Binder edits against an RCK C-terminal domain-containing protein

The target is an RCK C-terminal domain-containing protein from Actinomycetota; the sequence may be one domain of it.

Target sequence: MPVVRETKLPGVGVRHDFTTEEGRDVGVLVYRDGRREIVAYNTDDPDACTTMVTLTSNDTQTMSELLGTSQVTESVGAVLHEIEGLGIEWLTVHTGSPAISTSIGDGAYRTRTGSSIVAVVRDDSTIPAPGPEFVFEEDDVIVAVGTLEGLAALHDLLAAS

Starting binder, the first reference: RSKFEEAIEELAEELSPEERKLFQEFVDSGFDPELFAKLIKNVSPRHKPALYKIYAVHIVLNQ

Modelled complex:
């Protein structure tokens, strides 16, 4: 039975290792500051490892999404792209966002960005198709659809100082 | 059949029997928002991205 092995590295962090079904040993070193390193081991020398890439906490989120993407998810994404080059993004309302305590109607996000808000994830709940009266709170995750430019504009509005 | 309808059928084939029942209710309802919220809460996390994208396509096509 494949088991993830844990090795504590004092002063550095914790490394988790497993063996792939192809027989390669792969490790993830989690640093105290939240960075992660993906390492691979030499098949001919099991004591030798090579850092393949270093990921920030944000990079880890992106990698997790990419590794979890199914063929169906990609197929539906292609349908969105065929409709005027649209994409979908998950945008977090961070502490200090000017969107906090502002309704969707007052923020006029669709008019200002061309992007549509599909749903809001709050706590353990999804609020689909929120109306103009819906008010954002800190840590809301906005699911939005739009062009690359429209979604970038929405991201900037949510982050604006 | 449209590519959107094909994608819906592909997802249905990947769902467990219980998940598929909820998904079919959601689709048969014409993509009812309350059924979407119920469906998202009850599916495996690996299916959530596809579901949000399907809902987004529905929203865009009906604007």
């Amino acid at each position: 039975m494949p088991v993830v092995r844990e090795t504590k590295l004092p002063g550095v962090g914790v490394r988790h290792d497993f063996t792939t079904e192809e027989g390669r040993d792969v490790g993830v070193l989690v640093y105290r500051d939240g960075r992660r390193e993906i390492v691979a081991y030499n098949t001919d020398d099991p004591d030798a490892c090579t850092t393949m890439v270093t990921l920030t906490s944000n990079d880890t989120q992106t990698m997790s999404e990419l590794l979890g993407t199914s063929q169906v998810t990609e197929s539906v994404g292609a349908v969105l792209h065929e409709i005027e080059g649209l994409g979908i993004e998950w945008l977090t309302v961070h502490t200090g966002s000017p969107a906090i305590s502002t309704s969707i109607g007052d923020g006029a996000y669709r008019t200002r960005t061309g992007s549509s808000i599909v749903a809001v994830v709050r706590d353990d709940s999804t609020i689909p198709a929120p109306g103009p009266e819906f008010v954002f709170e800190e840590d809301d995750v906005i699911v939005a659809v739009g062009t690359l430019e429209g979604l970038a504009a929405l991201h900037d509005l949510l982050a604006a100082s | 059949r449209s590519k959107f309808e094909e994608a819906i059928e592909e997802l249905a084939e990947e769902l467990s029997p219980e998940e598929r029942k909820l998904f079919q209710e959601f689709v048969d309802s014409g993509f009812d928002p309350e059924l979407f919220a119920k469906l998202i809460k009850n599916v495996s996390p690996r299916h959530k991205p596809a579901l949000y994208k399907i809902y987004a396509v529905h929203i865009v096509l009906n604007q």

Every structure and every outcome on this page is computed; none of the binding has been measured in an assay.

1. Glu10 to Gln likely leaves complex formation unaffected, so the reference stays as it is. Residue 10 is in the binder's helix 1, where Glu10 only grazes the target's Val72 and Ser75. Gln10 grazes the same two residues. The edit removes a negative charge while keeping a polar side chain of similar size, and with contact this light the charge probably matters little here.

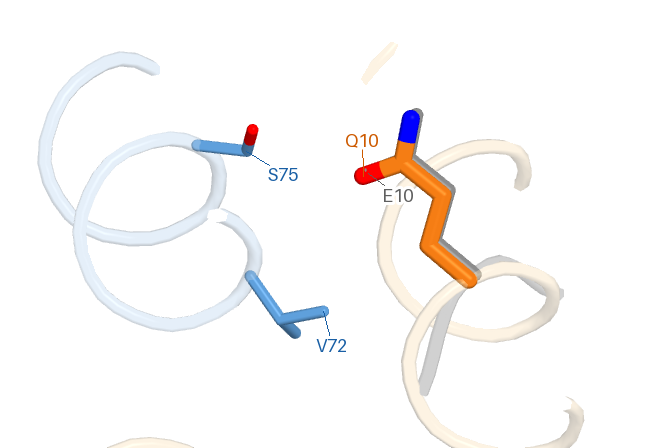
Glu10 to Gln, with the old side chain in gray, the new one in orange and the target's Val72 and Ser75 in blue. Here and below, any dashes link polar atoms that lie close in one sampled model; the discussion ignores those that don't recur across predictions.

2. If we introduce Ala50 to Met, what we will see is, by prediction, looser binding. The edit is not carried forward. Ala50, in helix 4, sits against the target's Thr73. Met50 reaches further, touching Val72, Thr73 and Val76, and the binder's Ala7, Glu10 and Phe36 pick up contacts with Ser75, Gln71 and Thr126. In exchange, Ile54 loses Val76 and Tyr55 loses Val118. A likely reading is that the longer side chain needs more room than this spot offers, so its own gains come at its neighbors' expense.

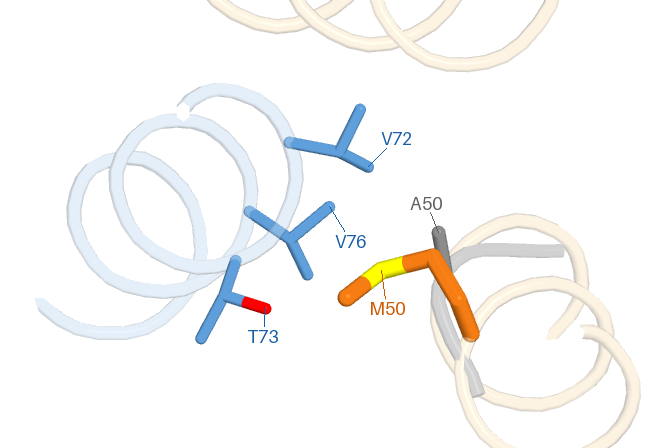
Ala50 to Met, shown with the target's Val72, Thr73 and Val76.

3. If you make Leu61 to His in this binder, binding to the target is predicted to stay put, and the reference does not change. Leu61 lies near the end of helix 4 and rests on the target's Ile83. His61 keeps that contact, although it is more polar than Leu. The position seems to tolerate the swap, perhaps because the His ring still offers enough surface to cover Ile83.

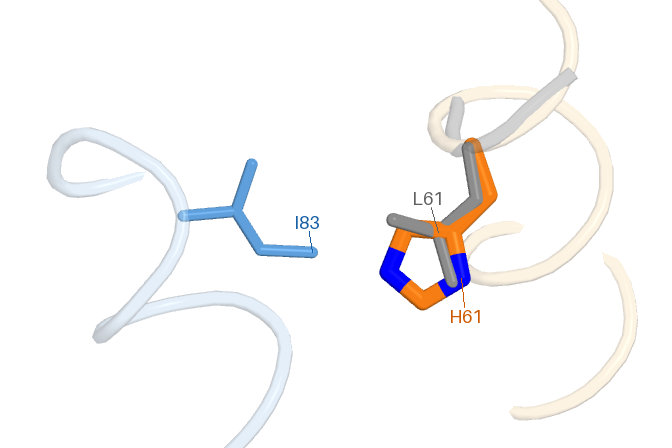
Leu61 to His, shown with the target's Ile83.

4. Against the target, Glu10 to Ile makes for a worse binder, according to the prediction, and the reference is kept. This is the helix 1 position from the first candidate, now given a greasy side chain. Ile10 settles against the target's Val76, while Lys3 gains Val79 and Ile83 and Glu6 gains Val79. On helix 4, however, Lys53 loses Val76, Tyr55 loses Val118 and Val57 loses Val79. The contacts gained and lost roughly balance, so they do not fully explain the result. They do show that adding a hydrophobic contact is not always a gain.

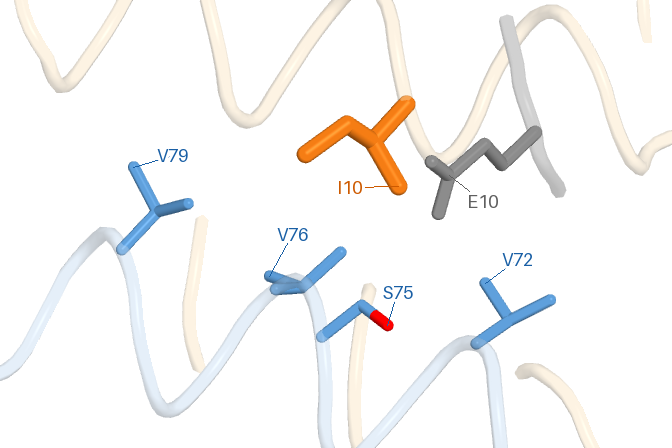
Glu10 to Ile, shown with the target's Val72, Ser75, Val76 and Val79.

5. Lys53 to Gly together with Ala56 to Met likely disfavors complex formation, and by a large margin. Neither edit is kept. Both residues are in helix 4. In the reference, Lys53 lies along the target's Thr73, Val76 and Ile88, and Ala56 fits against Leu80, Val118 and Val145. With both edits in place, the model no longer positions either residue reliably, so there are no new contacts to read. Gly53 has no side chain to cover its patch, and Met56 is much bulkier than Ala. Either could be the cause, and this candidate cannot separate them.

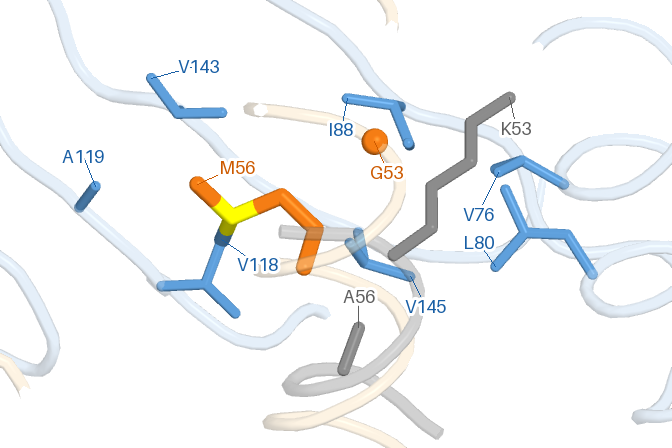
Ala56 to Met and Lys53 to Gly, shown with the target's Val76, Leu80, Ile88, Val118, Ala119, Val143 and Val145.

6. If we introduce Pro49 to Ala and Ala56 to Asn, what we will see is, by prediction, much looser binding, so the reference stands. Pro49, in helix 4, has only a slight contact with the target's Thr73. Ala56, further along the same helix, sits among Leu80, Val118 and Val145. Again the model gives neither new residue a dependable position. Asn56 would bring a polar group to a nonpolar patch, which is a plausible cause, but the Pro49 edit came with it and may share the blame.

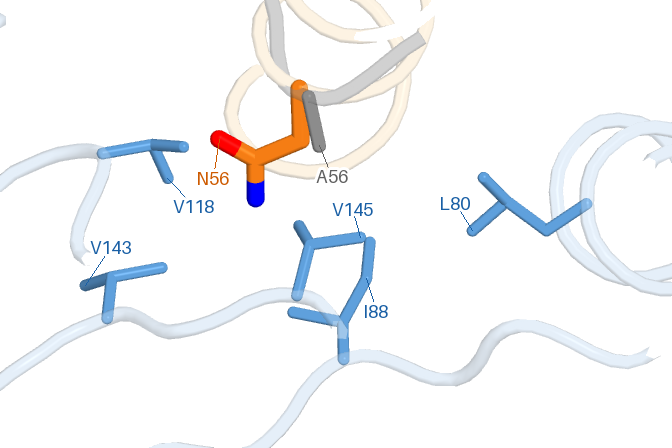
Ala56 to Asn, shown with the target's Leu80, Ile88, Val118, Val143 and Val145.

7. If you make Leu11 to Ile and Val57 to Thr in this binder, binding to the target is predicted to go down, and the reference is unchanged. Leu11 is in helix 1, and Ile11 keeps its contact with the target's Val72. Val57 is in helix 4, and Thr57 holds on to Leu80 but loses Val79. Elsewhere Phe36 gains Thr126 and Ile59 gains Val118, while Tyr55 loses Val118. The more polar Thr may be less at home beside Val79 and Leu80, though the pair was never tested apart.

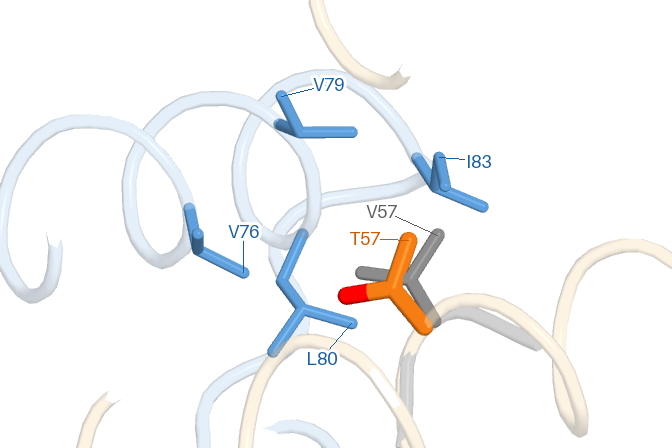
Val57 to Thr, shown with the target's Val76, Val79, Leu80 and Ile83.

8. Against the target, Ile40 to Tyr makes for a far worse binder, as modelled, and is dropped. Ile40 is in helix 3 and has only a faint contact with the target's Thr126. Tyr40 cannot be placed with any certainty, so the contacts say little about why. Tyr is larger than Ile and carries a hydroxyl, and one or both may be hard to accommodate here. A residue with little contact of its own can still be a costly one to change.

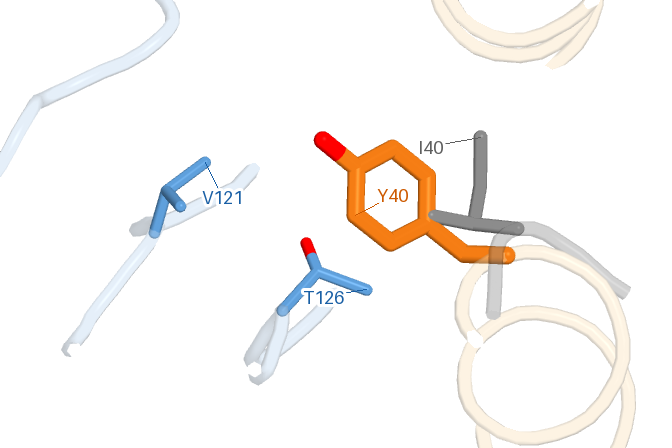
Ile40 to Tyr, shown with the target's Val121 and Thr126.

9. Ala37 to Ser together with Gln63 to Ile likely disfavors complex formation, and the reference remains in place. Ala37, in helix 3, rests on the target's Pro128; Ser37 instead hydrogen-bonds to the backbone of Thr126. Gln63, in the loop at the binder's end, hydrogen-bonds to the target's Arg110 and Ser116 and also lies against Arg110. Ile63 cannot form side-chain hydrogen bonds and keeps no steady contact. That loss may outweigh the new bond from Ser37, but the two effects are not separated.

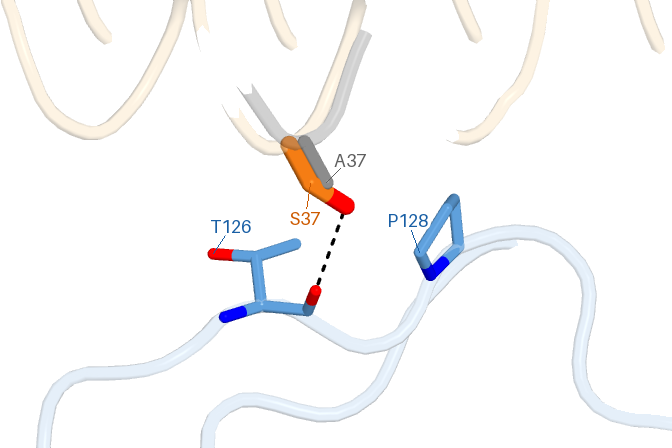
Ala37 to Ser, shown with the target's Thr126 and Pro128.

10. If we introduce Phe4 to Ala, what we will see is, by prediction, steady binding. The reference is not replaced. Phe4 is in helix 1 and comes only lightly near the target's Val79. Ala4, though much smaller, makes a somewhat firmer contact with the same residue. The large ring was evidently contributing little in this model, which probably explains why its removal costs nothing noticeable.

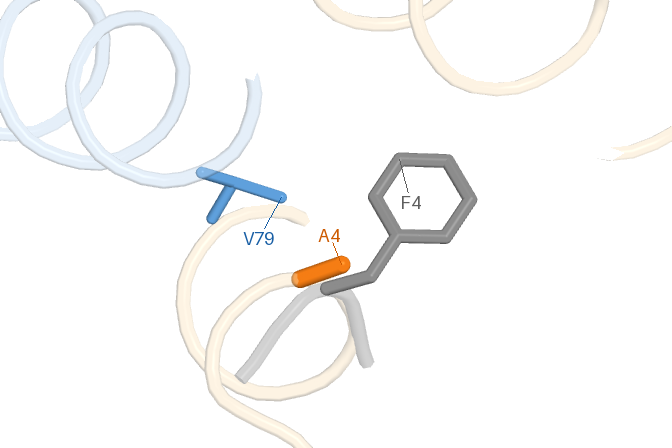
Phe4 to Ala, shown with the target's Val79.

11. If you make Pro33 to Lys in this binder, binding to the target is predicted to go up, and this candidate becomes the new reference. Residue 33 is in helix 3. Both Pro33 and Lys33 rest on the target's Pro128, and no other contact changes, so the contacts do not account for the gain. What the edit adds is a positive charge and a longer, more flexible side chain, and one of these may help in a way the contacts do not show.

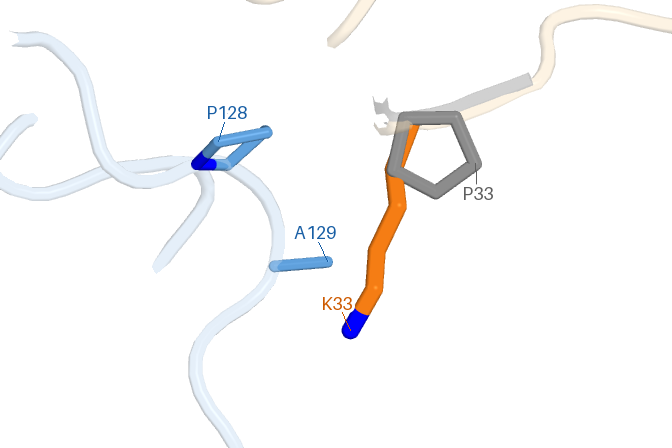
Pro33 to Lys, shown with the target's Pro128 and Ala129.

12. Against the target, Val60 to Trp makes for a better binder, by prediction, and it joins Lys33 in the reference. Val60, in helix 4, touches the target's Ile83, Leu86 and Val145. Trp60 gives up Ile83 but keeps the other two and adds Glu84 and Gly146. Phe4, Glu14 and Lys53 also gain contacts, with Val79, Val72 and Leu80, while Lys53 loses a salt bridge with Glu65. The large aromatic side chain probably covers more of this mostly nonpolar area, enough to outweigh the lost salt bridge.

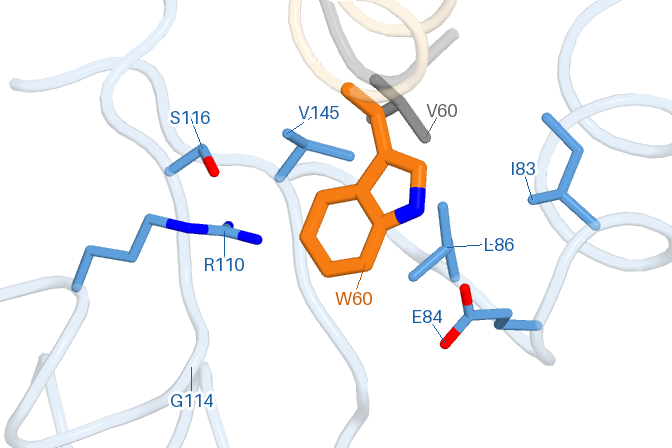
Val60 to Trp, shown with the target's Ile83, Glu84, Leu86, Arg110, Gly114, Ser116 and Val145.

13. Tyr55 to Ile likely disfavors complex formation, so the reference keeps its Tyr. Tyr55 is in helix 4, where its ring lies against the target's Val118 and Pro128. Ile55 is still near both, but the contact becomes marginal. Ile is hydrophobic too, so greasiness alone does not seem to be enough; the likely loss is the reach and flat surface of the aromatic ring.

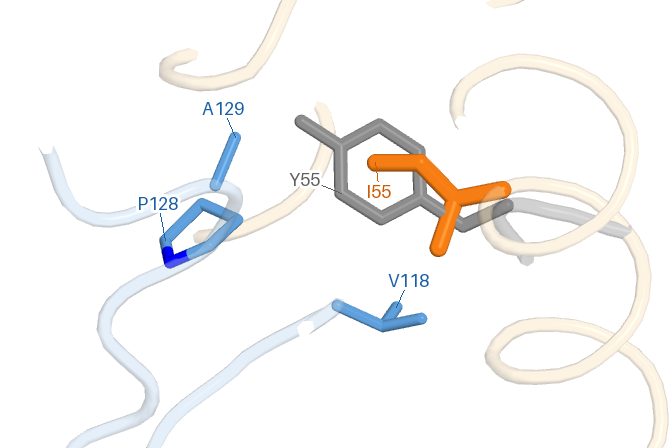
Tyr55 to Ile, shown with the target's Val118, Pro128 and Ala129.

14. If we introduce Gln63 to Leu, what we will see is, by prediction, looser binding, and Gln63 stays. This edit tests the end loop on its own. Leu63 still lies against the target's Arg110, but the hydrogen bonds to Arg110 and Ser116 are gone. Since some packing survives, the loss most likely comes from replacing a polar side chain with one that cannot hydrogen-bond.

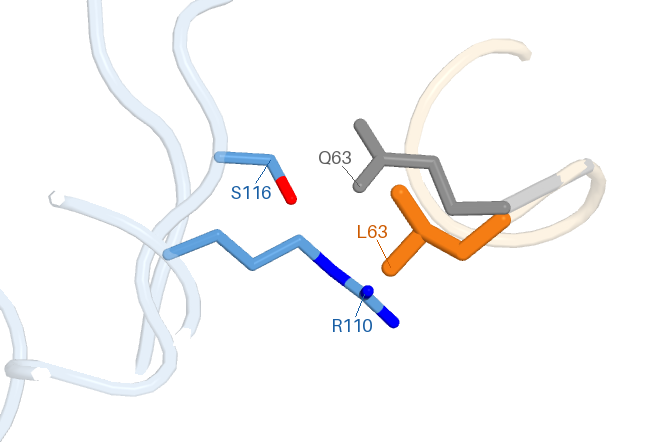
Gln63 to Leu, shown with the target's Arg110 and Ser116.

15. If you make Lys33 to Ile and Ala50 to Tyr in this binder, binding to the target is predicted to go down sharply. Neither edit is adopted. In helix 3, Ile33 keeps Pro128 and adds the target's Ala129. In helix 4, Tyr50 touches Val72 and Thr73 and hydrogen-bonds to Thr73. Around them, Ala7 gains Ser75 and Glu10 gains Gln71 and Val72, but Lys3 loses its salt bridge with Glu82, Phe4 loses Val79 and Lys53 loses Thr73. Tyr50 may be too large for its spot, though the edit at 33 could also contribute.

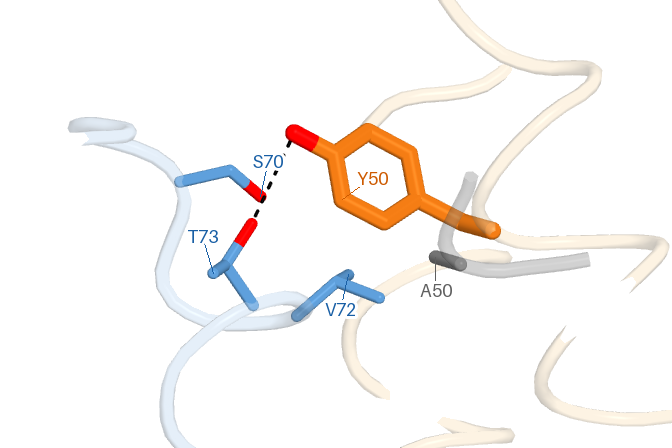
Ala50 to Tyr, shown with the target's Ser70, Val72 and Thr73.

16. Against the target, Phe36 to Leu with Trp60 to Val makes for a far worse binder, as predicted, and the reference is retained. Phe36, in helix 3, rests on the target's Pro128, a contact that becomes marginal with Leu36. Val60 returns to Ile83, Leu86 and Val145, giving up Glu84 and Gly146. Phe4 also loses Val79 and Lys53 loses Leu80, while Tyr52 gains Ala119. The change at 60 simply undoes an edit already predicted to help, so it should account for part of the loss. The smaller, non-aromatic Leu36 may add the rest.

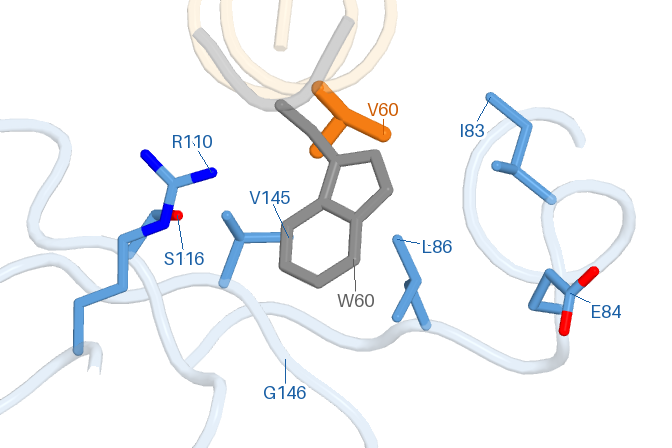
Trp60 to Val, shown with the target's Ile83, Glu84, Leu86, Arg110, Ser116, Val145 and Gly146.

17. Pro49 to Glu together with Ile54 to Met likely favors complex formation, and both edits enter the reference. Both positions are in helix 4. Pro49 only skims the target's Gly68 and Thr73, whereas Glu49 sits firmly against Thr73. Met54 keeps Ile54's contact with Val76. Nearby, Ser44 gains a hydrogen bond to Glu65, Pro45 gains Leu66 and Ala50 gains Val72, while Glu14 loses Val72. The added contacts fit the predicted gain, but how much each edit contributes is unknown.

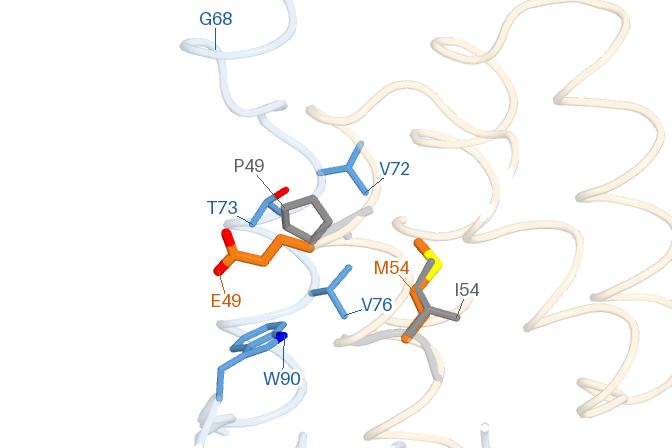
Pro49 to Glu and Ile54 to Met, shown with the target's Gly68, Val72, Thr73, Val76 and Trp90.

18. If we introduce Phe36 to Tyr, what we will see is, by prediction, much looser binding, and Phe36 stays. Tyr36 still rests on the target's Pro128, and the backbone of Ala50 gains a hydrogen bond to Thr73. However, Ser44 loses its hydrogen bond to Glu65, Trp60 loses its own to Glu84, and Lys53 loses Gly77. The edit amounts to one added hydroxyl, so that polar group is probably unwelcome here.

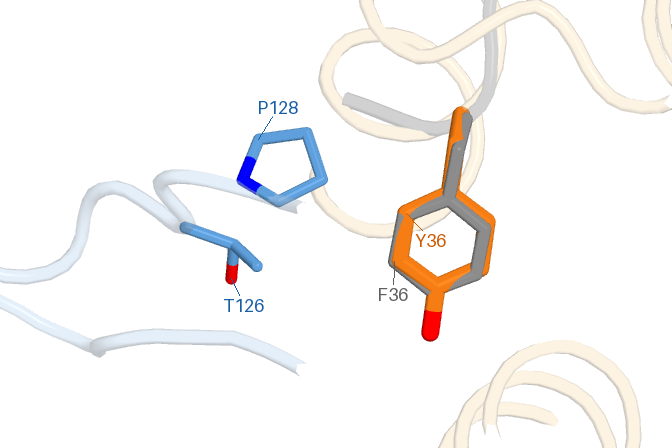
Phe36 to Tyr, shown with the target's Thr126 and Pro128.

The overall best design is therefore the reference from candidate 17, which carries Pro33 to Lys, Pro49 to Glu, Ile54 to Met and Val60 to Trp. It is predicted to be far better than the starting binder.

Final binder: RSKFEEAIEELAEELSPEERKLFQEFVDSGFDKELFAKLIKNVSPRHKEALYKMYAVHIWLNQ

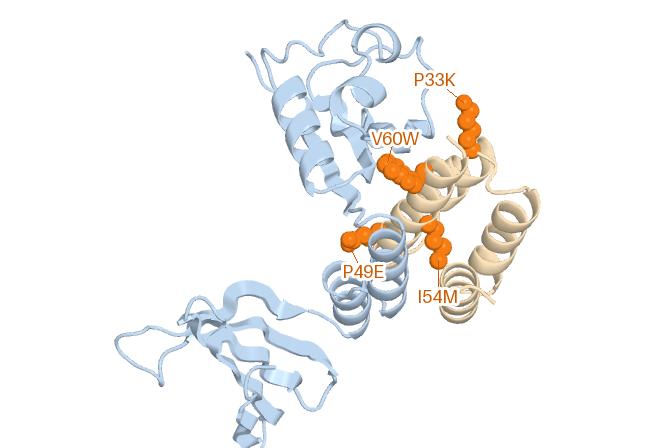
The whole final complex, with the target in pale blue, the binder in pale orange and the side chains that differ from the start as orange spheres.

What this target wants from a binder

The predictions favor a binder whose helix 4 covers the target's nonpolar surface, with helices 1 and 3 supporting it. Position 60 favors a large aromatic: Trp spans Leu86, Val145 and Gly146 and also hydrogen-bonds to Glu84. Position 55 favors Tyr over Ile against Val118 and Pro128. Position 36 favors Phe on Pro128; Tyr is predicted to be much worse, and Leu also appeared in a losing pair.

Small side chains look best at 50 and 56. Met at 50 is predicted to hurt on its own, and Tyr there fared badly alongside another edit. At 56, both Met and Asn came with large predicted losses, each time with a partner edit, so the case for Ala is strong but not isolated. Lys53 is worth keeping for its broad contacts, though its replacement was tested only in a pair.

At the binder's end, position 63 wants a polar side chain that can hydrogen-bond to Arg110 and Ser116, as Gln does. Lys at 33 is favored over Pro, for reasons the contacts leave open. Glu49 and Met54 are favored as a pair. Positions 4 and 61 are more forgiving, and position 10 accepts Glu or Gln but not Ile.

The predictions advise against oversized side chains in tight spots, a Tyr at 40, and greasy replacements for polar residues that already hydrogen-bond. They also advise against judging an edit by its own new contacts alone: several losing candidates gained contacts at the edited position while neighboring residues, often Tyr55 or Lys53, lost theirs.